# Fitting a minibinder to a FeoA-like domain

The starting design is a helical minibinder of 84 residues. It sits against a loop and the neighbouring strands of its target, a ferrous iron transporter FeoA-like domain-containing protein.

Target sequence: MKKTLAGLKPGQSGVVDGLTAAGAVKRHFLDMGITKGVRITVERIAPFGDPIAVRLRGYSLSLRRDEAAKIELEG

Starting design: SFEDKVKGKSSAELAKNAEESVEMLKDIDKFDKKFQEKFLESGKILSKVLDEKIKEGKLDKKYYKKFDKFIKKIKEFEEKLKNQ

Backbone model:
Amino acid sequence: MKKTLAGLKPGQSGVVDGLTAAGAVKRHFLDMGITKGVRITVERIAPFGDPIAVRLRGYSLSLRRDEAAKIELEG
Amino acid sequence: SFEDKVKGKSSAELAKNAEESVEMLKDIDKFDKKFQEKFLESGKILSKVLDEKIKEGKLDKKYYKKFDKFIKKIKEFEEKLKNQ
Repeated sequence: MKKTLAGLKPGQSGVVDGLTAAGAVKRHFLDMGITKGVRITVERIAPFGDPIAVRLRGYSLSLRRDEAAKIELEG
Repeated sequence: SFEDKVKGKSSAELAKNAEESVEMLKDIDKFDKKFQEKFLESGKILSKVLDEKIKEGKLDKKYYKKFDKFIKKIKEFEEKLKNQ
């Protein structure tokens, strides 16, 4: 299985390898700075699994779990 | 979807999620507003699913106090955010 951001626990990091999103959703990720080669760290996950607080490029973002599932990580 | 995944959870899993969510709400102000808004949005969906399952008799009654507390706390959190 391809590793995704949705599979990380709090405190874990991964490097973006690709995005499975397309069109406007993919553009949104790119605009937020979620690009190939960027390191993303999961800071917190809400108890029901959504939302997910992450850190990248020196700032924090809030992602839905289904968004995080579209962010593939290097292996 | 999030709602579909929540509907598939057991009473024990939902009770754990509810209890831990009430705990996180004690320090929710430490998170940025977008996290708080998404948390509320997800919490309202969970509250809806819990209400529906309780009406249908599909939840273990030993967890009802935890479910009721969660539903109440999410409503309180929604009102708090409306007043900011």

The target loop presents a nonpolar patch made of Ala46, Pro47, Phe48 and Pro51. The binder surrounds Phe48 with Phe2, Asn17, Ser21, Phe39, Ser42 and Phe70. Nearby, the target's Asp50, Ser62 and Arg64 offer polar partners, and binder Glu41 forms a salt bridge with that arginine.

All structures and binding effects here are computed predictions, and experiments might show something different.

## 1. K38A

What happens when binder Lys38, in helix 3, is trimmed to alanine?

Result: Predicted binding is improved over the start. Lys38 lies against target Pro51, Ser62 and Arg64, with a backbone hydrogen bond to Arg64, while alanine keeps only the Pro51 contact. Binder Asp32 and Lys34 now hydrogen-bond to target Ser62, so removing the long side chain may let this region settle together. K38A is carried forward.

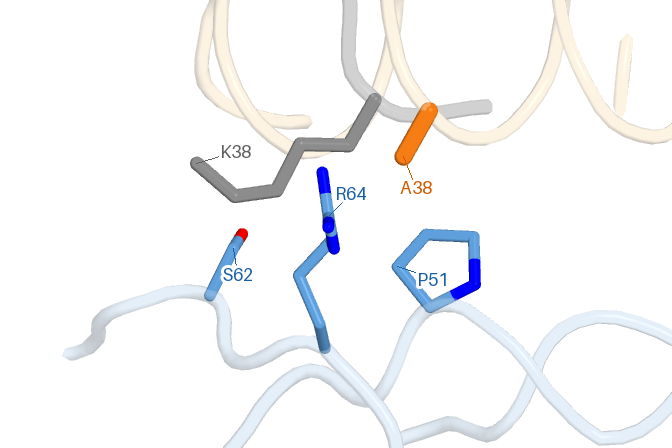
K38A beside target Pro51, Ser62 and Arg64, with the old side chain gray, the new one orange and target residues blue. Each close-up shows one of several predicted models, with close polar atoms joined by dashes; only those that persist from model to model count as bonds in the text.

## 2. S42N

How does asparagine compare with binder Ser42, a turn further along helix 3?

Result: Predicted binding is greatly improved. Serine hydrogen-bonds to the backbone of target Asp50. Asparagine keeps that bond and adds bonds to the side chains of target Asp50 and Arg64. Its amide can both donate and accept hydrogen bonds, which probably suits this acidic and basic pair. The best design so far becomes K38A+S42N.

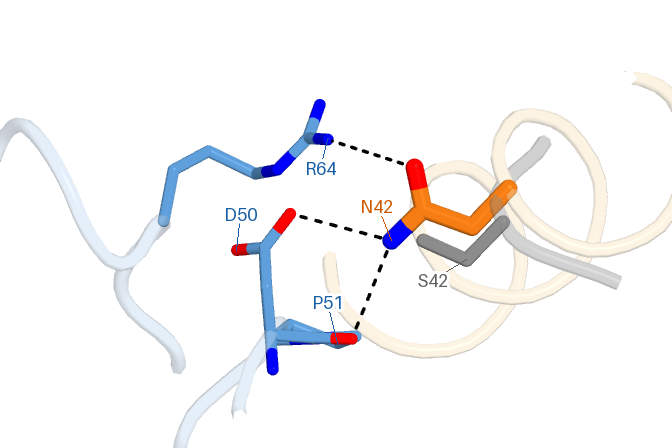
S42N with target Asp50, Pro51 and Arg64.

## 3. L14K

Does it matter if binder Leu14, in helix 2, becomes a charged lysine?

Result: Predicted binding is essentially unchanged. Leucine only grazes target Phe48, and lysine finds no lasting partner on the target, so little seems to be at stake. Leu14 stays.

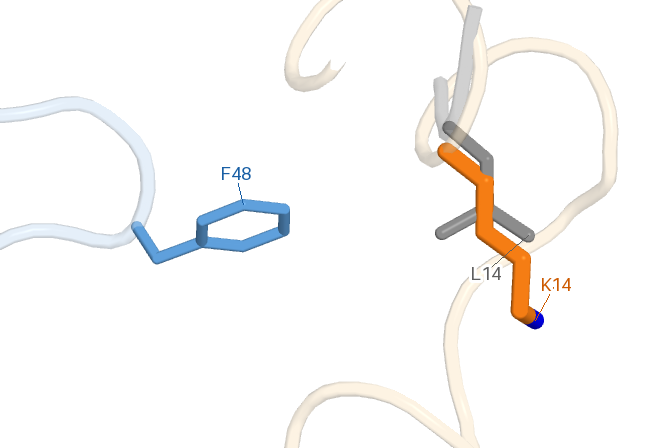
L14K with target Phe48.

## 4. N42Q

What if binder Asn42 is lengthened to glutamine?

Result: This variant sharply reduces predicted binding. Glutamine still hydrogen-bonds to the side chain of target Asp50, but loses the bonds to its backbone and to target Arg64. The amide is the same, so the extra carbon probably puts it out of position. Asn42 is kept.

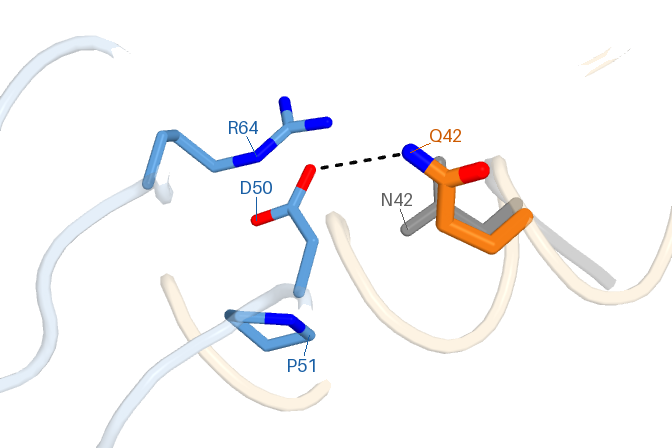
N42Q with target Asp50, Pro51 and Arg64.

## 5. N42E

And what does glutamate do in place of binder Asn42?

Result: Predicted binding is again greatly reduced. Glutamate makes a salt bridge with target Arg64 and touches target Phe48, but it gives up the hydrogen bonds to target Asp50 and puts a negative charge beside that acid. These costs appear to outweigh the salt bridge, and Asn42 remains.

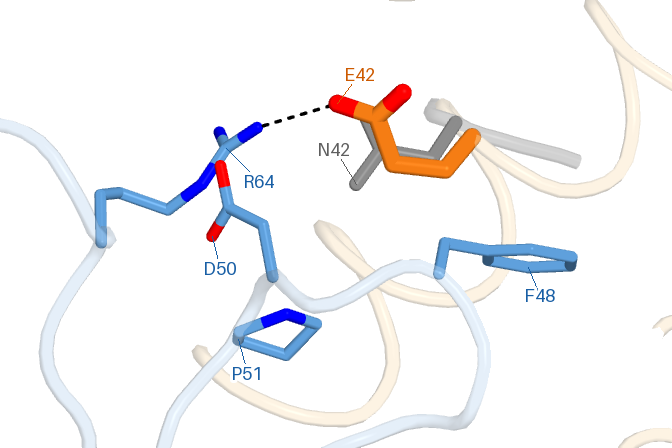
N42E with target Phe48, Asp50, Pro51 and Arg64.

## 6. F2L

How does leucine fare in place of binder Phe2, in helix 1?

Result: There is little change in predicted binding. Either side chain rests against target Phe48, suggesting that this contact does not need an aromatic ring. Some contacts elsewhere lapse without evident cost. The edit is not carried forward.

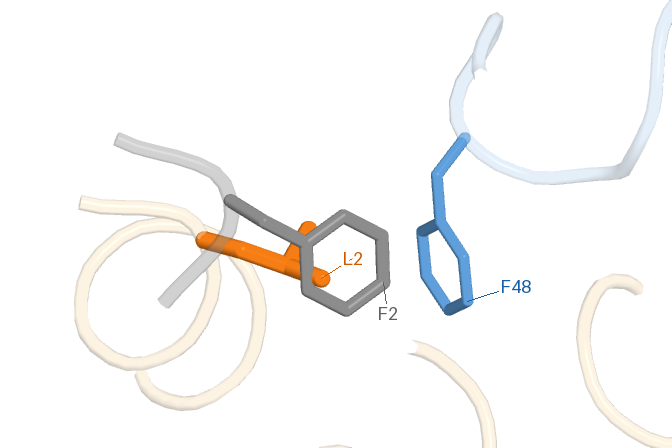
F2L with target Phe48.

## 7. N17I

What follows when binder Asn17, in helix 2, becomes a nonpolar isoleucine?

Result: The edit improves predicted binding. Both residues touch target Pro47 and Phe48, although isoleucine gives up a hydrogen bond to the Phe48 backbone. Binder Phe39, Asn42 and Phe70 gain contact with Phe48, while binder Val6 and Lys9 lose it. A hydrocarbon side chain is plausibly a better match for the two nonpolar target rings. The best design so far is now K38A+S42N+N17I.

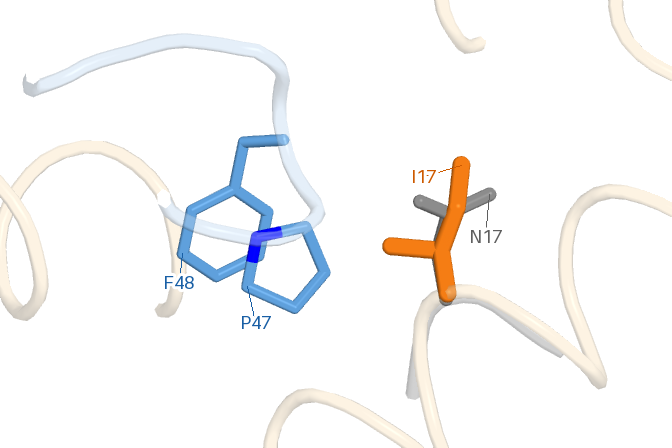
N17I with target Pro47 and Phe48.

## 8. L46F

What does a larger, aromatic side chain do at binder Leu46, in helix 3?

Result: Predicted binding stays about the same. Phenylalanine meets target Phe48 just as leucine does, and the added bulk brings no new partner. Leu46 is retained.

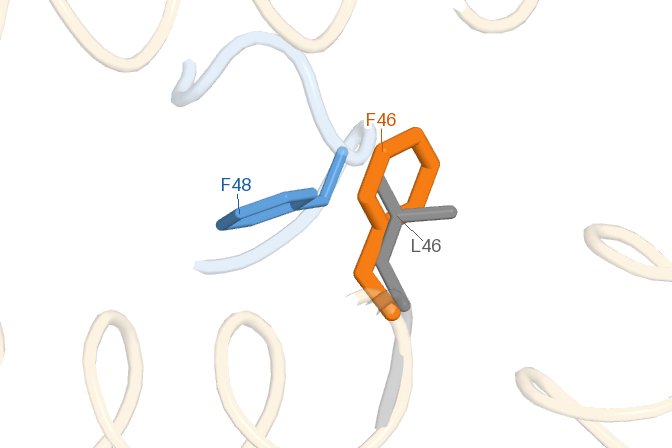
L46F with target Phe48.

## 9. S21L

What happens if the small binder Ser21, in helix 2, grows into leucine?

Result: A large reduction in predicted binding follows. In the best design so far, serine touches target Phe48. Leucine meets target Pro47 instead, and binder Ile17 and Glu20 both lose contact with that proline. The larger side chain probably crowds the loop and displaces its own neighbours, so Ser21 stays.

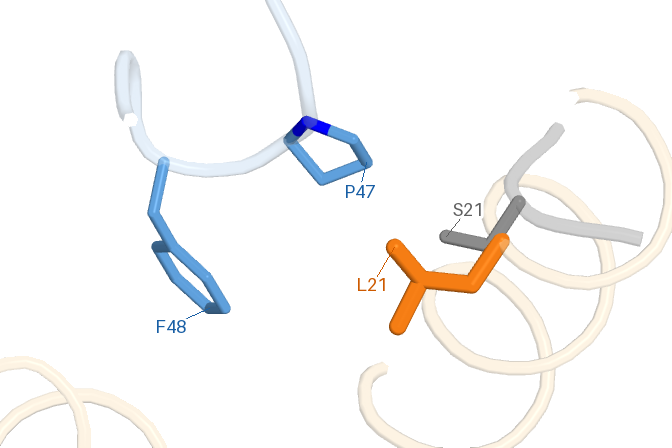
S21L with target Pro47 and Phe48.

## 10. G43N

How does the design respond to asparagine at binder Gly43, in helix 3?

Result: Predicted binding is reduced. Glycine just brushes target Phe48, and asparagine makes no consistent target contact. Binder Phe39 loses target Ala46 and Phe48, and binder Ile17 loses target Pro47. Despite gains elsewhere, including a hydrogen bond from binder Asn42 to target Arg64, the added side chain seems to disturb the fit around the loop. Gly43 is kept.

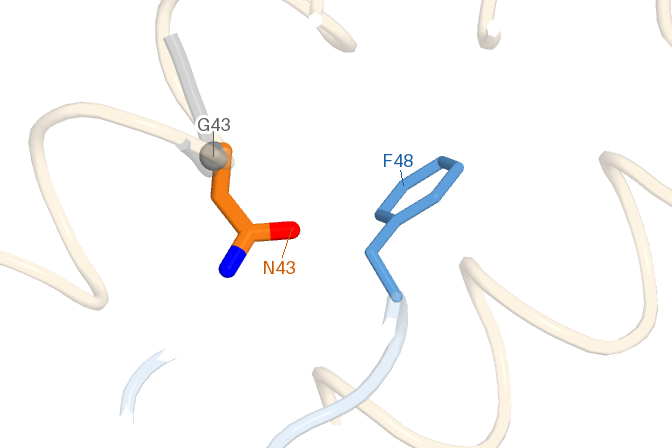
G43N with target Phe48.

## 11. K34D

What is the effect of reversing the charge of binder Lys34, in helix 3, with aspartate?

Result: The reversal reduces predicted binding. Lysine lies along target Ser62, hydrogen-bonds to its backbone and forms a salt bridge with target Glu67. The short, negative aspartate cannot pair with that glutamate and hardly reaches Ser62, which likely explains the loss. Lys34 remains.

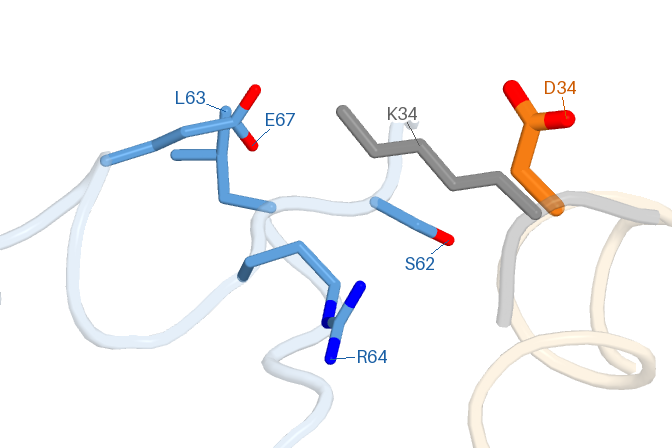
K34D with target Ser62, Leu63, Arg64 and Glu67.

## 12. S21F

Back at binder Ser21, how does phenylalanine fare?

Result: Predicted binding is reduced. Like leucine, the ring trades target Phe48 for Pro47 and costs binder Ile17 its contact with that proline. Binder Phe39 also comes away from target Ala46 and Phe48. Both variants suggest limited room here, though the contacts do not explain why leucine is the more damaging. The edit is set aside.

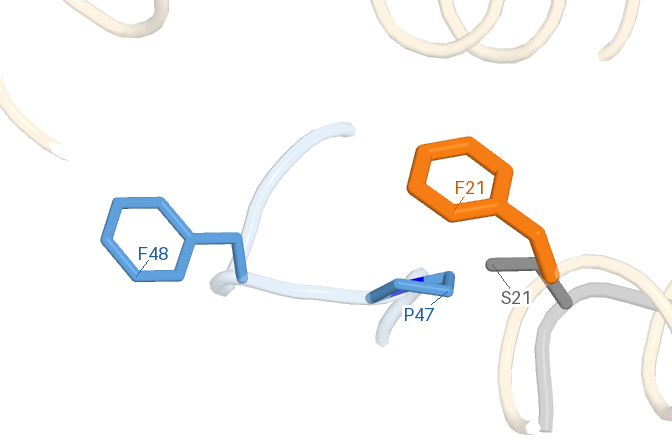
S21F with target Pro47 and Phe48.

## 13. I17V

What if binder Ile17 is shortened to valine?

Result: This leaves predicted binding practically unchanged. Valine still touches target Pro47 and Phe48, so either branched, nonpolar side chain appears to serve. The best design so far keeps Ile17.

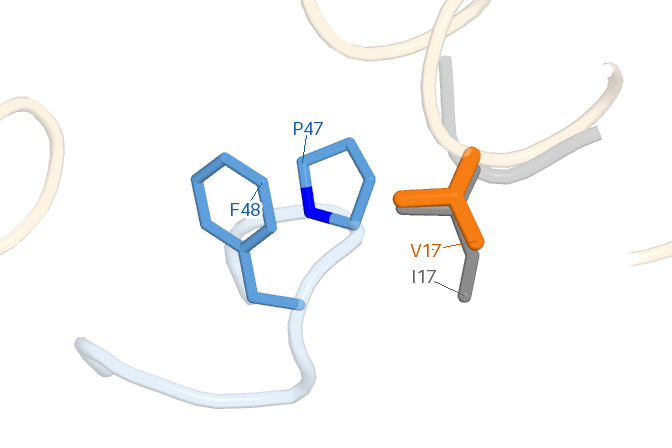
I17V with target Pro47 and Phe48.

## 14. K34Q

How does neutral glutamine compare with binder Lys34?

Result: The variant shows reduced predicted binding. Glutamine only skims target Ser62, losing the backbone hydrogen bond there and the salt bridge to target Glu67. Binder Asp32 also loses its bond to the Ser62 backbone. Since neutral and negative replacements both fall short, lysine's positive charge and reach probably matter, and it stays.

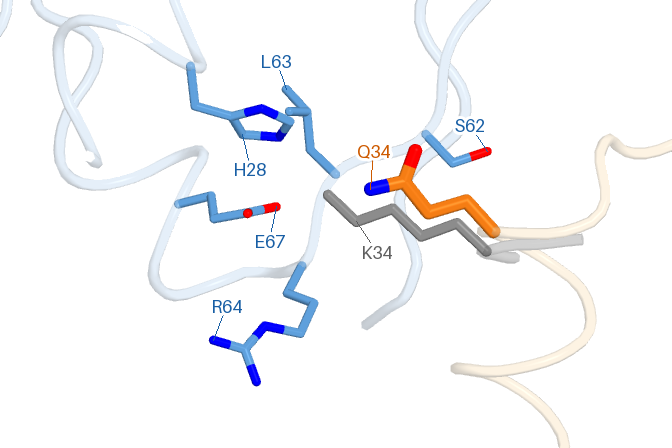
K34Q with target His28, Ser62, Leu63, Arg64 and Glu67.

## 15. E20L

What comes of replacing binder Glu20, in helix 2, with leucine?

Result: Predicted binding holds about level. Both side chains lean on target Pro47, and the carbon stem of glutamate may already supply what that contact needs. Glu20 is retained.

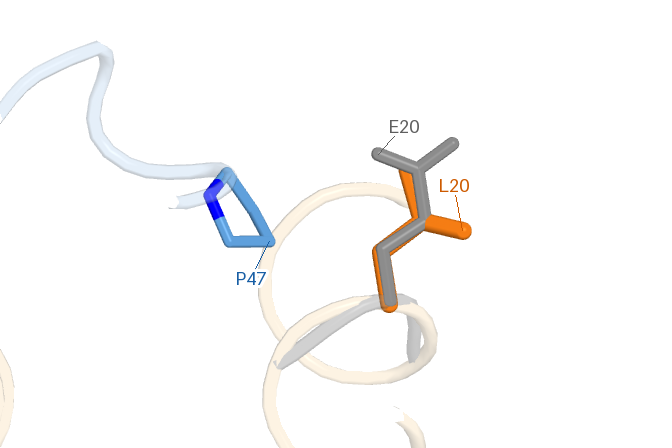
E20L with target Pro47.

## 16. A38Q

What happens when binder Ala38 is extended to glutamine?

Result: Predicted binding is strongly reduced. Alanine at this stage touches target Pro51 and Arg64. Glutamine keeps only Pro51, and binder Asn42 loses a hydrogen bond to target Asp50. Both glutamine and the original lysine do worse than alanine, suggesting that long side chains get in the way here. Ala38 stays.

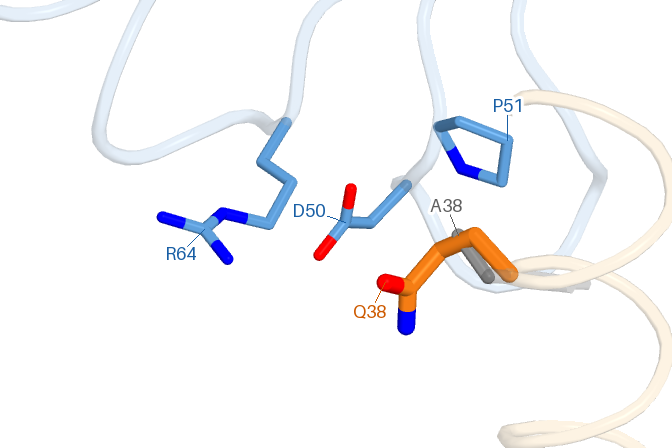
A38Q with target Asp50, Pro51 and Arg64.

## 17. F39V

How does the smaller valine fare at binder Phe39, in helix 3?

Result: The edit greatly reduces predicted binding. Phenylalanine spans target Ala46 and Phe48, whereas valine touches only target Pro51. Binder Phe35 loses its contact with Ala46 as well. Valine is nonpolar too, but seems too short to cover this part of the loop. Phe39 is kept.

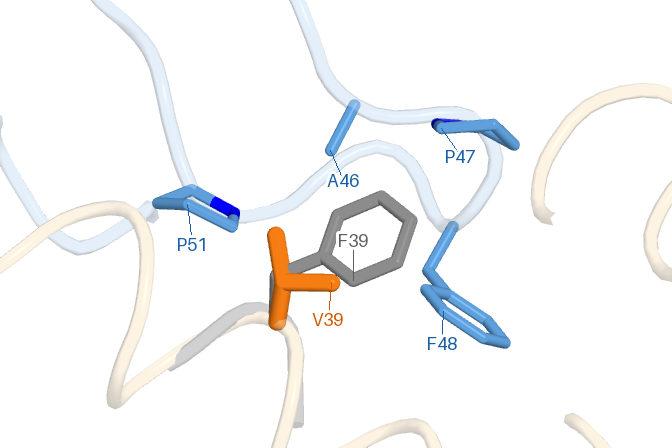
F39V with target Ala46, Pro47, Phe48 and Pro51.

## The final design

The best design overall is K38A+S42N+N17I. Its predicted binding is greatly improved over the start, and its interface is modelled with confidence.

Final sequence: SFEDKVKGKSSAELAKIAEESVEMLKDIDKFDKKFQEAFLENGKILSKVLDEKIKEGKLDKKYYKKFDKFIKKIKEFEEKLKNQ

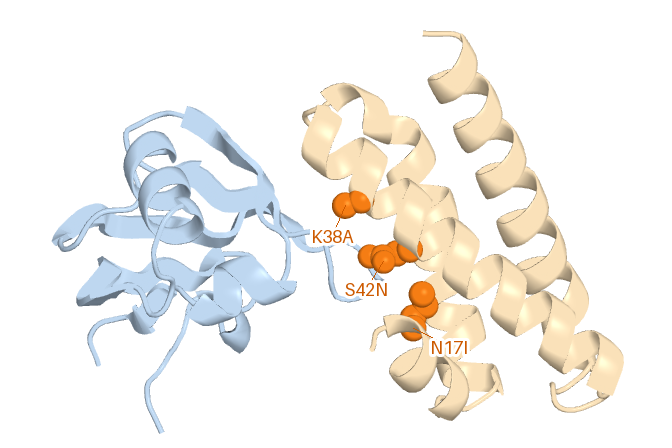
The whole final complex, with the target pale blue, the binder pale orange and side chains that differ from the start as orange spheres.

## What this target wants from a binder

The predictions favor a close, largely nonpolar fit around target Ala46, Pro47 and Phe48. On the binder, that means a large ring at position 39 and isoleucine or valine at 17. Binder Met24, Phe31, Phe35 and Phe70 also line the interface, though no variant tests them. Binder positions 2, 14, 20 and 46 tolerate the replacements tried.

Beside that patch, the predictions favor polar side chains of well-matched length and charge. Binder Asn42 hydrogen-bonds to the backbone and side chain of target Asp50, while binder Lys34 reaches target Ser62 and Glu67. Glutamine or an acidic residue is disfavored at both positions.

Elsewhere, small residues do best in the models: serine at binder position 21, alanine at 38 and glycine at 43. Avoid adding bulk at these sites, where it appears to cost neighbouring residues their contacts with the target.